Client: What stands out in this site on the mycobacterial short-chain dehydrogenase?

Consultant: A target arginine, on a helix beside an exposed strand. Our nanobody surrounds it with aromatic side chains.

Client: Here is the target, possibly one domain of the enzyme: MDLGLRDARAVVVGGGRGMGLATARCLADDGARVAVVARTAADLDRATDDLARRGSPDALGLVADACDEQRIEQVFAELGERWGGELNILINTAGPDVQGSFAELTDEQ

And the starting nanobody: QVQLQESGGGLVQPGGSLRLSCAASGSTSSIYLMGWYRQPPGKQREWVATIRRDGGTNYADSVKGRFAISRDNAKNTVYLQMNDLKPEDTAVYYCNAWSYKGISWGQGTQVTVSS

Backbone model:
């Protein structure tokens, strides 16, 4: 990543509220494509609308439990297919059983 | 659950036009965007175009200016108008629908651009 976040393809797990949503908003403000993962559709509806208004060119939401590895792998596969490959940024703000709270580049989790 | 049915594929000459249709049925009120992907022979499936519930559209660079996505909300149907078709557009075209609970896919319709 050498041109800031304008080309970023970011996934924010736990991005429907709190710190995750705040992080997703910052990414959207910078023009990143942002997918938010959370447990409830209502949170995602509000979040994706907000991210789109802030300037994200592709604001997406999918319901998933961060502890459901199969579901999370499916989410990443669908986003990779949509965005044409690698995610640039993975942010996980869900639960203590997931390490650190900030940016990790990966094809899988 | 959402079911998607594509139609409109076929054989067309380079420079020609084709219109694909995708009808959605089932639990369609939860869909917040629909779109098209394509899988060229021997290649991975790739995104083509998306239309959001509010009417906003987005296109892959390779089709921008030649393809147009639209929807008829009364029929729960999304269309892909494909103009100035090239041999590189040959693929199986898949409709999909995104809801927050999951993504639904159609069965695909073949588009072949050949002399």
């Amino acid at each position: 990543m050498d041109l800031g976040l304008r080309d970023a393809r970011a996934v924010v797990v736990g991005g429907g509220r709190g710190m995750g949503l705040a992080t997703a908003r910052c990414l959207a403000d910078d023009g990143a494509r942002v997918a938010v993962v959370a447990r409830t559709a209502a949170d995602l509806d509000r979040a994706t609308d907000d991210l789109a208004r802030r300037g994200s060119p592709d604001a997406l939401g999918l319901v998933a439990d961060a502890c459901d590895e199969q579901r999370i792998e499916q989410v990443f596969a669908e986003l990779g297919e949509r965005w044409g490959g690698e995610l640039n940024i993975l942010i996980n703000t869900a639960g203590p059983d997931v390490q650190g709270s900030f940016a990790e580049l990966t094809d899988e989790q | 659950q959402v079911q998607l049915q594509e139609s409109g594929g076929g054989l067309v000459q380079p420079g020609g036009s084709l219109r694909l249709s995708c009808a959605a049925s089932g639990s369609t009120s939860s869909i917040y965007l629909m779109g098209w992907y394509r899988q060229p022979p021997g290649k991975q499936r790739e995104w083509v175009a998306t239309i959001r519930r509010d009417g906003g559209t987005n296109y892959a660079d390779s089709v921008k200016g030649r393809f147009a996505i639209s929807r008829d909300n009364a029929k729960n149907t999304v269309y892909l108008q494909m103009n100035d078709l090239k041999p590189e557009d040959t693929a199986v075209y898949y409709c999909n629908a995104w809801s927050y609970k999951g993504i639904s896919w159609g069965q695909g319709t073949q588009v072949t651009v050949s002399s």

Consultant: We number each chain sequentially, without an antibody scheme. All structures and binding changes here come from computation, with nothing measured. That arginine is R82, and the strand runs from A59 to V63. Each step is compared with the parent sequence, the best design so far.

Client: Take Y100H. In the binder's CDR3, Y100 packs against target A41, L44, D45 and G61, hydrogen bonds to D45 and T48, and pairs backbones with V63.

Consultant: Computed binding goes down sharply, and no reliable pose emerges. Histidine is shorter and probably fills this space between helix and strand less well.

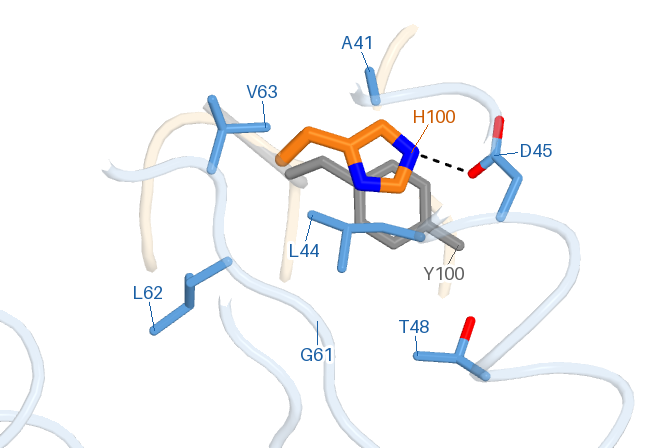
Y100H near target D45, T48 and V63, with the old side chain gray, the new one orange and target residues blue. Each close-up shows one of several predicted models, with close polar atoms joined by dashes; the text goes by what most predictions agree on, which may be fewer bonds.

Client: What about R52M+N58F+Y100N? Besides Y100's contacts, binder R52 hydrogen bonds to the target's A59 backbone, and N58 grazes P57.

Consultant: The predicted effect is strongly negative, with no dependable placement. Losing both the ring and the arginine's hydrogen bond could explain it, but the mutations aren't separated.

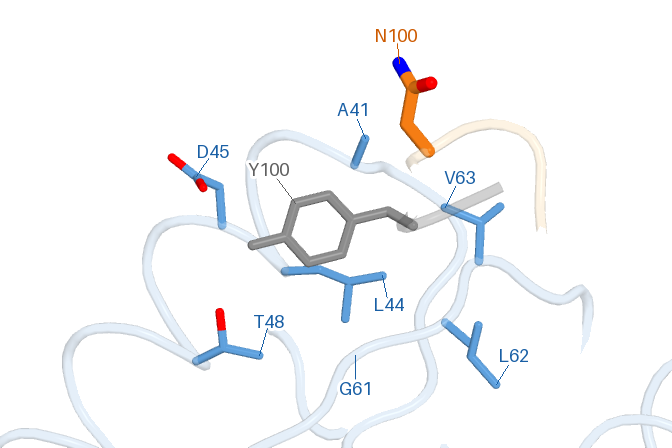
Y100N laid onto the earlier pose, near target L44, D45 and T48.

Client: And K101R+I103V? Binder K101 brushes target V63 and R71, while I103 rests on L62 and E78.

Consultant: The modelled interface improves, making this the parent sequence. R101 makes a backbone hydrogen bond to target R71. V103 keeps only E78, which binder W98 now also reaches. Either mutation could be responsible.

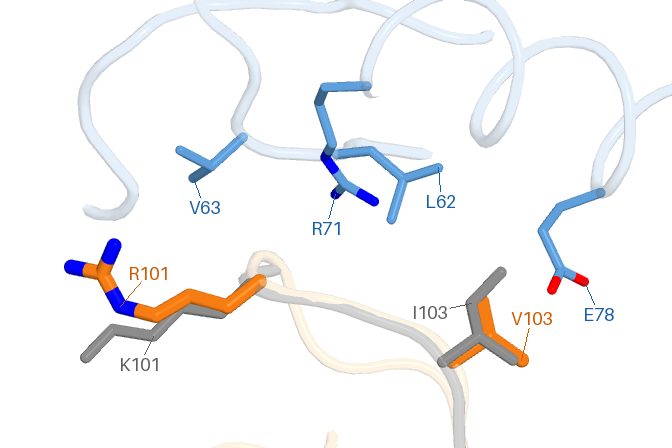
K101R and I103V beside target L62, V63, R71 and E78.

Client: How does Y100H fare on this parent, where Y100 holds the same contacts?

Consultant: It is expected to be a far weaker binder, without a credible pose. The neighbouring mutations apparently can't compensate for the tyrosine.

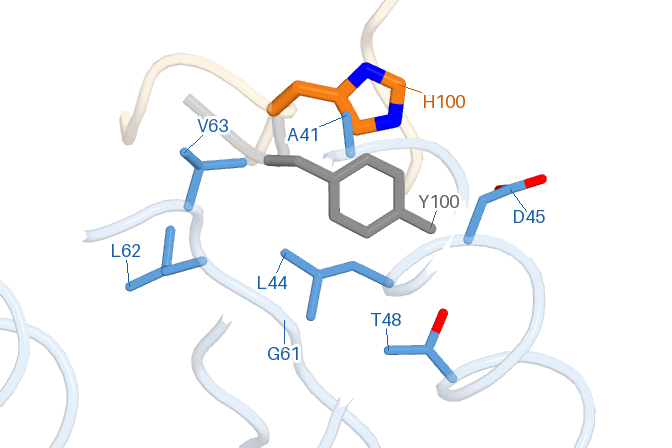
Y100H placed on the earlier pose, near target D45, T48 and V63.

Client: Consider L33N+Y100N+V103K. Binder L33 lightly touches target L60 and R82, Y100 lies between helix and strand, and V103 meets E78.

Consultant: Computed binding drops steeply, leaving the pose uncertain. Three polar replacements may remove too much packing, even though lysine could complement E78.

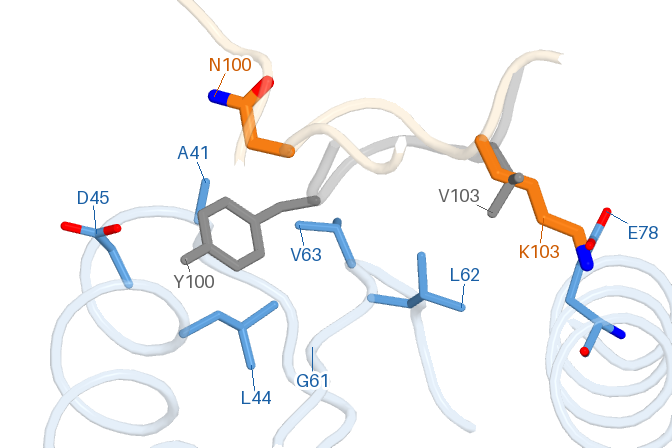
Y100N and V103K overlaid on the earlier pose, near target D45, V63 and E78.

Client: Y32N+L33V changes CDR1. Binder Y32 lies against target L60 and G61 and hydrogen bonds to G61's backbone, while L33 skims L60 and R82.

Consultant: The pair is predicted to diminish binding greatly, and no pose is trustworthy. Asparagine probably can't reach the strand as tyrosine does, though valine may contribute.

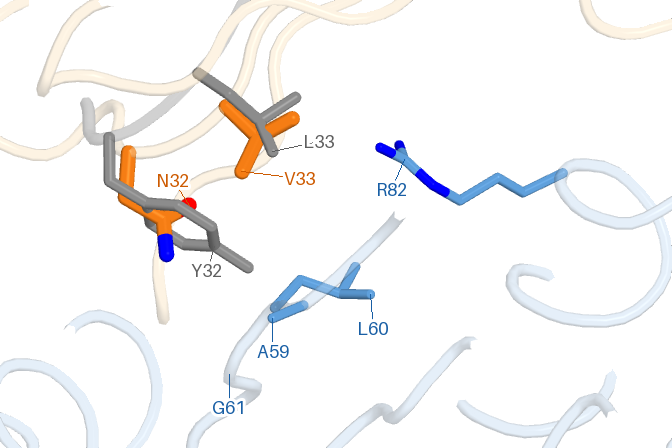
Y32N and L33V beside target L60, G61 and R82.

Client: What of N58G+S99T+R101Y? Binder N58 now hydrogen bonds to the target's P57 backbone, S99 grazes G61 and L62, and R101 has its backbone bond to R71.

Consultant: Computed binding goes up, and all three carry forward. G58 has no lasting contact, and T99 resembles the serine. Y101 keeps the R71 bond and packs on target A41 and V63. Covering those nonpolar residues is a plausible cause, though it isn't isolated.

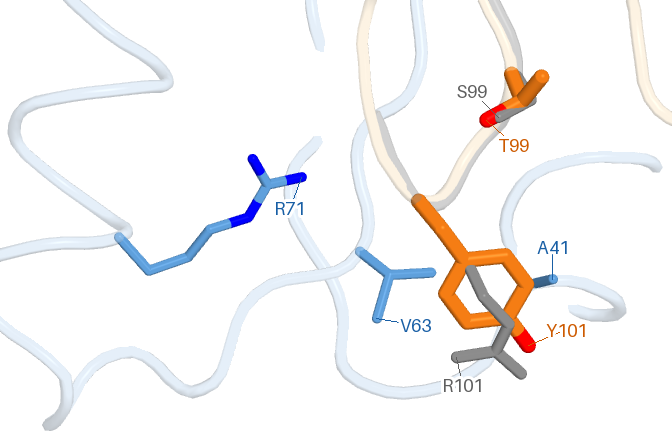
R101Y and S99T with target A41, V63 and R71.

Client: Suppose we make D54N+Y100H+G102E. Binder D54 has no stable contact, Y100 retains its network, and G102 brushes target L62 and R71.

Consultant: The predicted effect is about neutral, so the parent stays. H100 keeps the packing and the D45 and V63 bonds, trading T48 for G61's backbone. N54 and E102 make no steady contact, while binder R52 gains target A52. Histidine can therefore fit in this setting, perhaps helped by Y101 or the accompanying mutations.

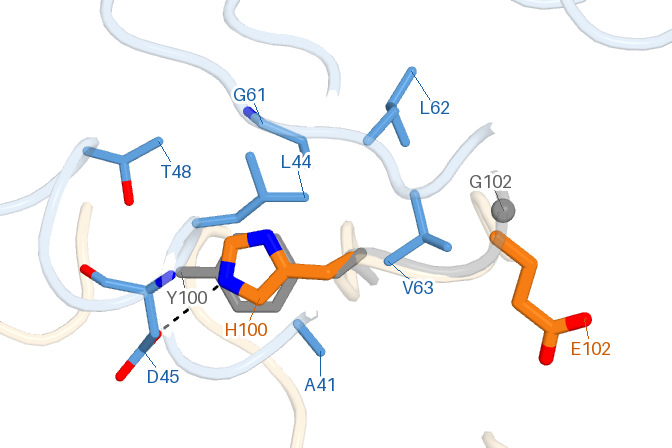
Y100H and G102E, with target D45, T48, G61 and V63.

Client: And G56R, at a CDR2 glycine with no regular target contact?

Consultant: Computed binding is essentially unchanged, and the mutation isn't kept. The arginine only skims target D49, A52 and R53, probably too loosely to matter.

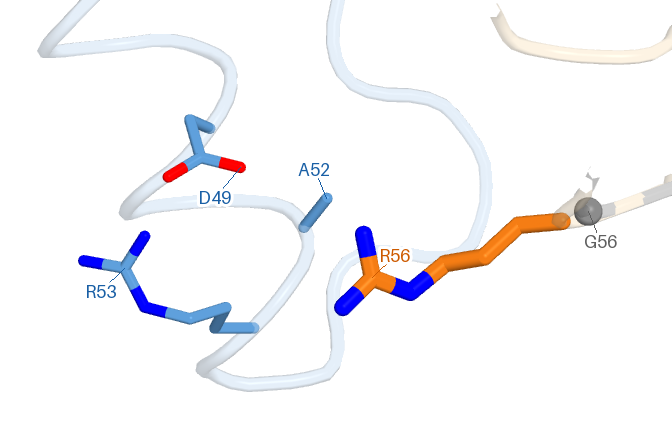
G56R near target D49, A52 and R53.

Client: Then Y32F+G56R? Binder G56 makes no steady contact, and Y32 still packs on the strand and bonds to target G61.

Consultant: The modelled interface deteriorates badly. F32 loses that bond and hardly meets L60 or G61, and R56 just grazes A52. The bonds from binder Y100 to T48 and Y101 to R71 also vanish. Since G56R alone is neutral, the missing hydroxyl is the likely cause.

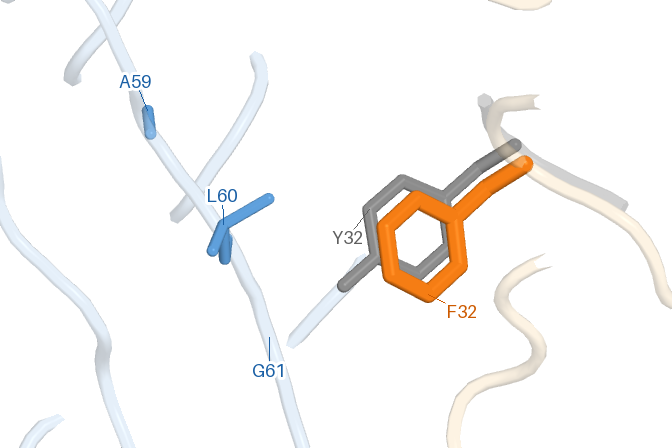
Y32F beside target A59, L60 and G61.

Client: How about L33V+G102L+V103P? Binder L33 is lightly against target L60 and R82, G102 lightly against L62 and R71, and V103 packs on E78.

Consultant: The predicted effect is heavily negative, with no convincing pose. Replacing a flexible glycine and adding proline may distort CDR3, but L33V could also matter.

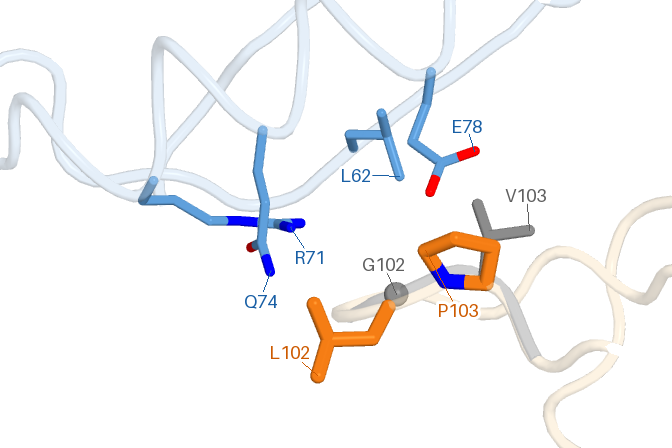
G102L and V103P laid onto the earlier pose, near target L62, R71 and E78.

Client: Y101K+V103I restores two starting residues. Binder Y101 covers target A41 and V63 and bonds to R71, and V103 contacts E78.

Consultant: Expect a much weaker binder, whose placement is unresolved. Lost ring packing may contribute, but the starting design has a pose with both residues, so contacts don't fully explain this.

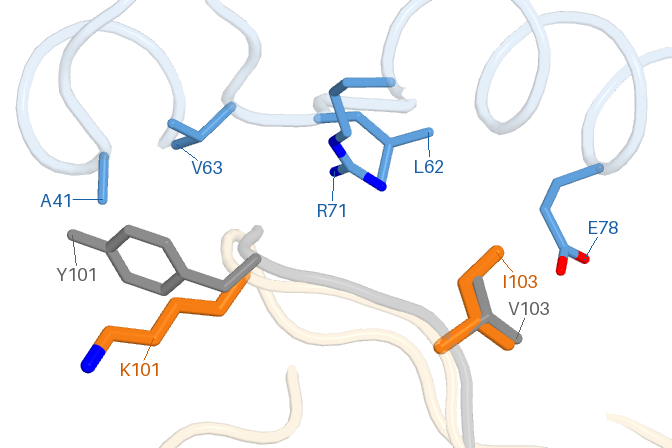
Y101K and V103I on the earlier pose, near target A41, V63 and E78.

Client: What does R52D+Y101I do? Binder R52 bonds to the target's A59 backbone, and Y101 sits on A41 and V63.

Consultant: Computed binding falls a long way, and the pose is unreliable. Aspartate can't donate that bond and may be repelled by target D49, while isoleucine lacks the ring. Either could hurt.

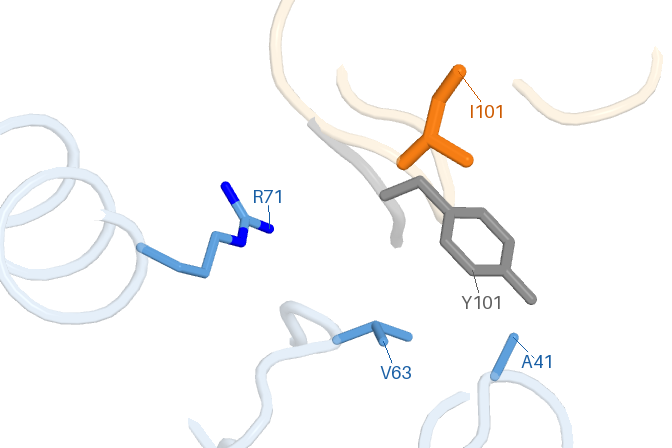
Y101I superposed on the earlier pose, beside target A41, V63 and R71.

Client: And L33P+V103P, replacing the binder's light contacts with target L60 and R82 and its packing on E78?

Consultant: The modelled interface deteriorates greatly. The prolines pack on L60 and E78, and binder R53 and Y100 gain bonds to D45's backbone. However, the bonds from binder Y32 to G61, T50 to R82 and Y100 to T48 disappear, suggesting the prolines shift the loops.

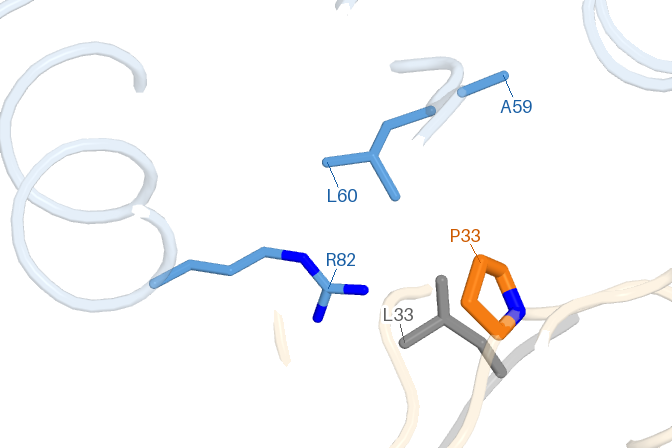
L33P near target A59, L60 and R82.

Client: Take L33D+W98F+T99D. Binder W98 spans target L60, L62, E78, L79 and R82. L33 grazes L60 and R82, and T99 grazes G61 and L62.

Consultant: This is predicted to diminish binding severely, with no clear pose. A smaller ring and two charges beside the target's leucines probably suit the patch poorly.

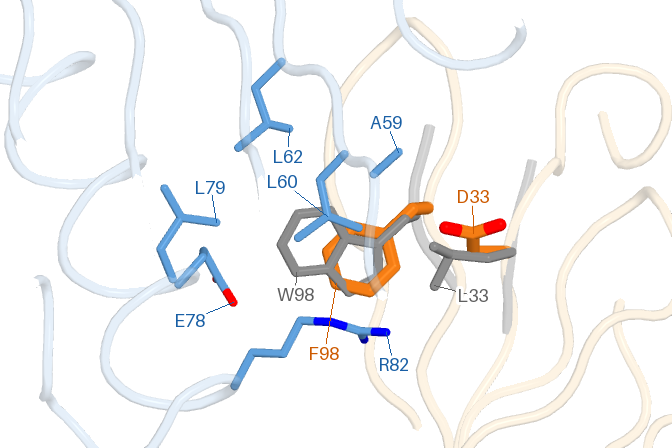
W98F and L33D laid onto the earlier pose, near target L60, L62 and R82.

Client: What about G102E alone, where the binder's glycine brushes target L62 and R71?

Consultant: It is predicted to boost binding and joins the parent sequence. The contacts stay just as light, so they don't explain the gain. Attraction to R71 is possible, but no salt bridge appears. This also hints that the glutamate offsets a cost in D54N+Y100H+G102E.

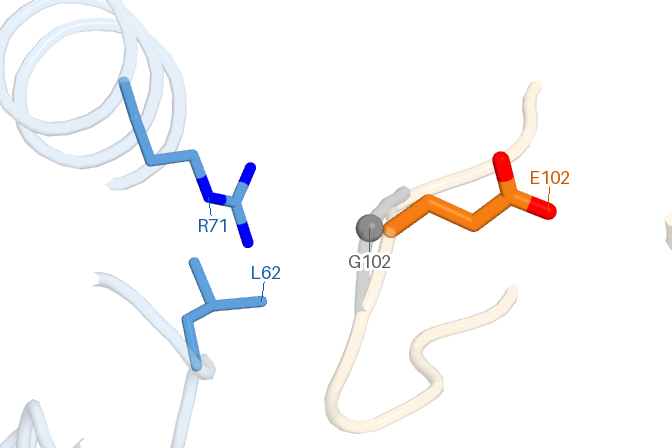
G102E beside target L62 and R71.

Client: And W98I+V103T? Binder W98 packs on target L60, L62, E78 and R82, and V103 on E78.

Consultant: Computed binding goes down substantially. I98 keeps only L60 and R82, and T103 scarcely reaches E78. Binder Y37 and R45 lose target E81, salt bridge included, while Y37, W47 and N96 gain D58, P57 and R82 respectively. The nanobody seems to shift, perhaps for lack of tryptophan's bulk.

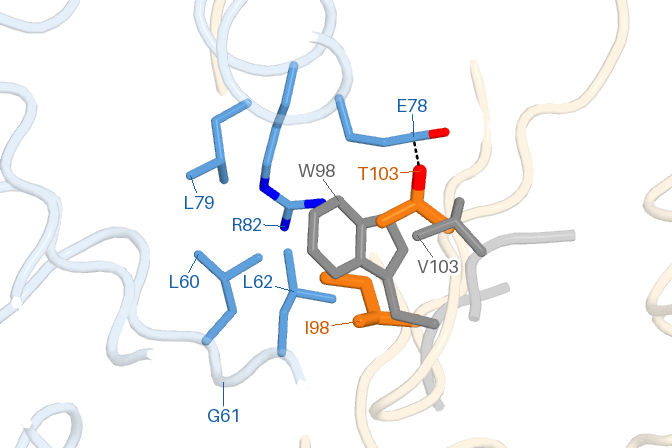
W98I and V103T among target L60, L62, E78 and R82.

Client: How does T50Q fare? Binder T50 both packs against and hydrogen bonds to target R82.

Consultant: The predicted effect is negative, so it isn't kept. Q50 retains the bond without the packing, binder W47 loses R82, and W98 loses E78. The longer side chain probably disturbs the fit around the arginine.

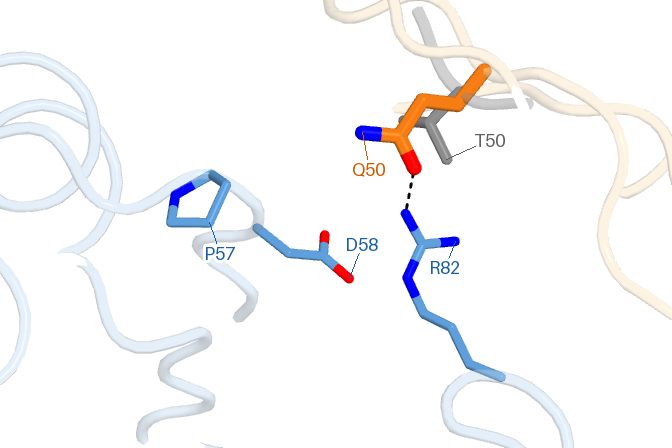
T50Q near target P57, D58 and R82.

Client: And L33I+Y100N? Binder L33 skims target A59, L60 and R82, while Y100 still links D45 and T48 to the strand.

Consultant: It is expected to be a far weaker binder, with no reliable pose. Every variant containing N100 behaves this way, which points to the lost ring, although that mutation never appears alone.

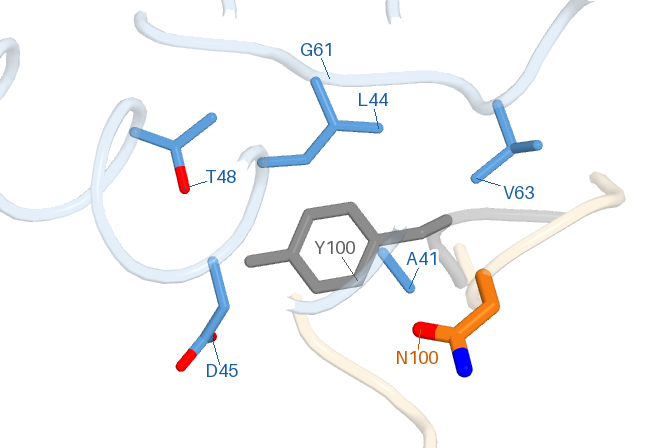
Y100N overlaid on the earlier pose, near target D45, T48 and V63.

Client: Which design comes out best?

Consultant: The one carrying N58G+S99T+K101Y+G102E+I103V: QVQLQESGGGLVQPGGSLRLSCAASGSTSSIYLMGWYRQPPGKQREWVATIRRDGGTGYADSVKGRFAISRDNAKNTVYLQMNDLKPEDTAVYYCNAWTYYEVSWGQGTQVTVSS

Its predicted binding is far better than the start's, with moderate confidence in the interface.

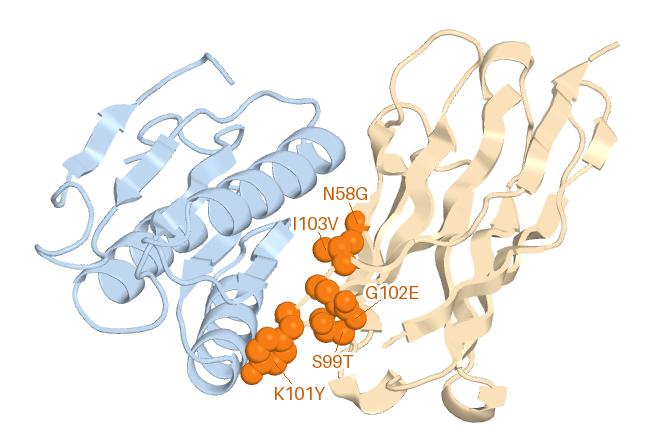
The final complex, with the target pale blue, the binder pale orange and side chains differing from the start as orange spheres.

Client: So what does this target want?

Consultant: The predictions favor aromatic binder residues along the exposed strand: Y32 with its hydroxyl for target G61, W98 across L60 and L62, Y100 reaching D45 and T48, and Y101 over A41 and V63. Histidine at 100 is tolerated in just one setting.

Around target R82, they favor compact T50 alongside Y37 and W47. In the best model, binder R45, R52 and R53 form salt bridges with target E81, D49 and D45 respectively. Binder E102 helps for unclear reasons, and V103 packs on E78.

They argue against shrinking the aromatics or lengthening T50 and, from combined mutations only, against replacing L33 or R52 or putting proline at 103.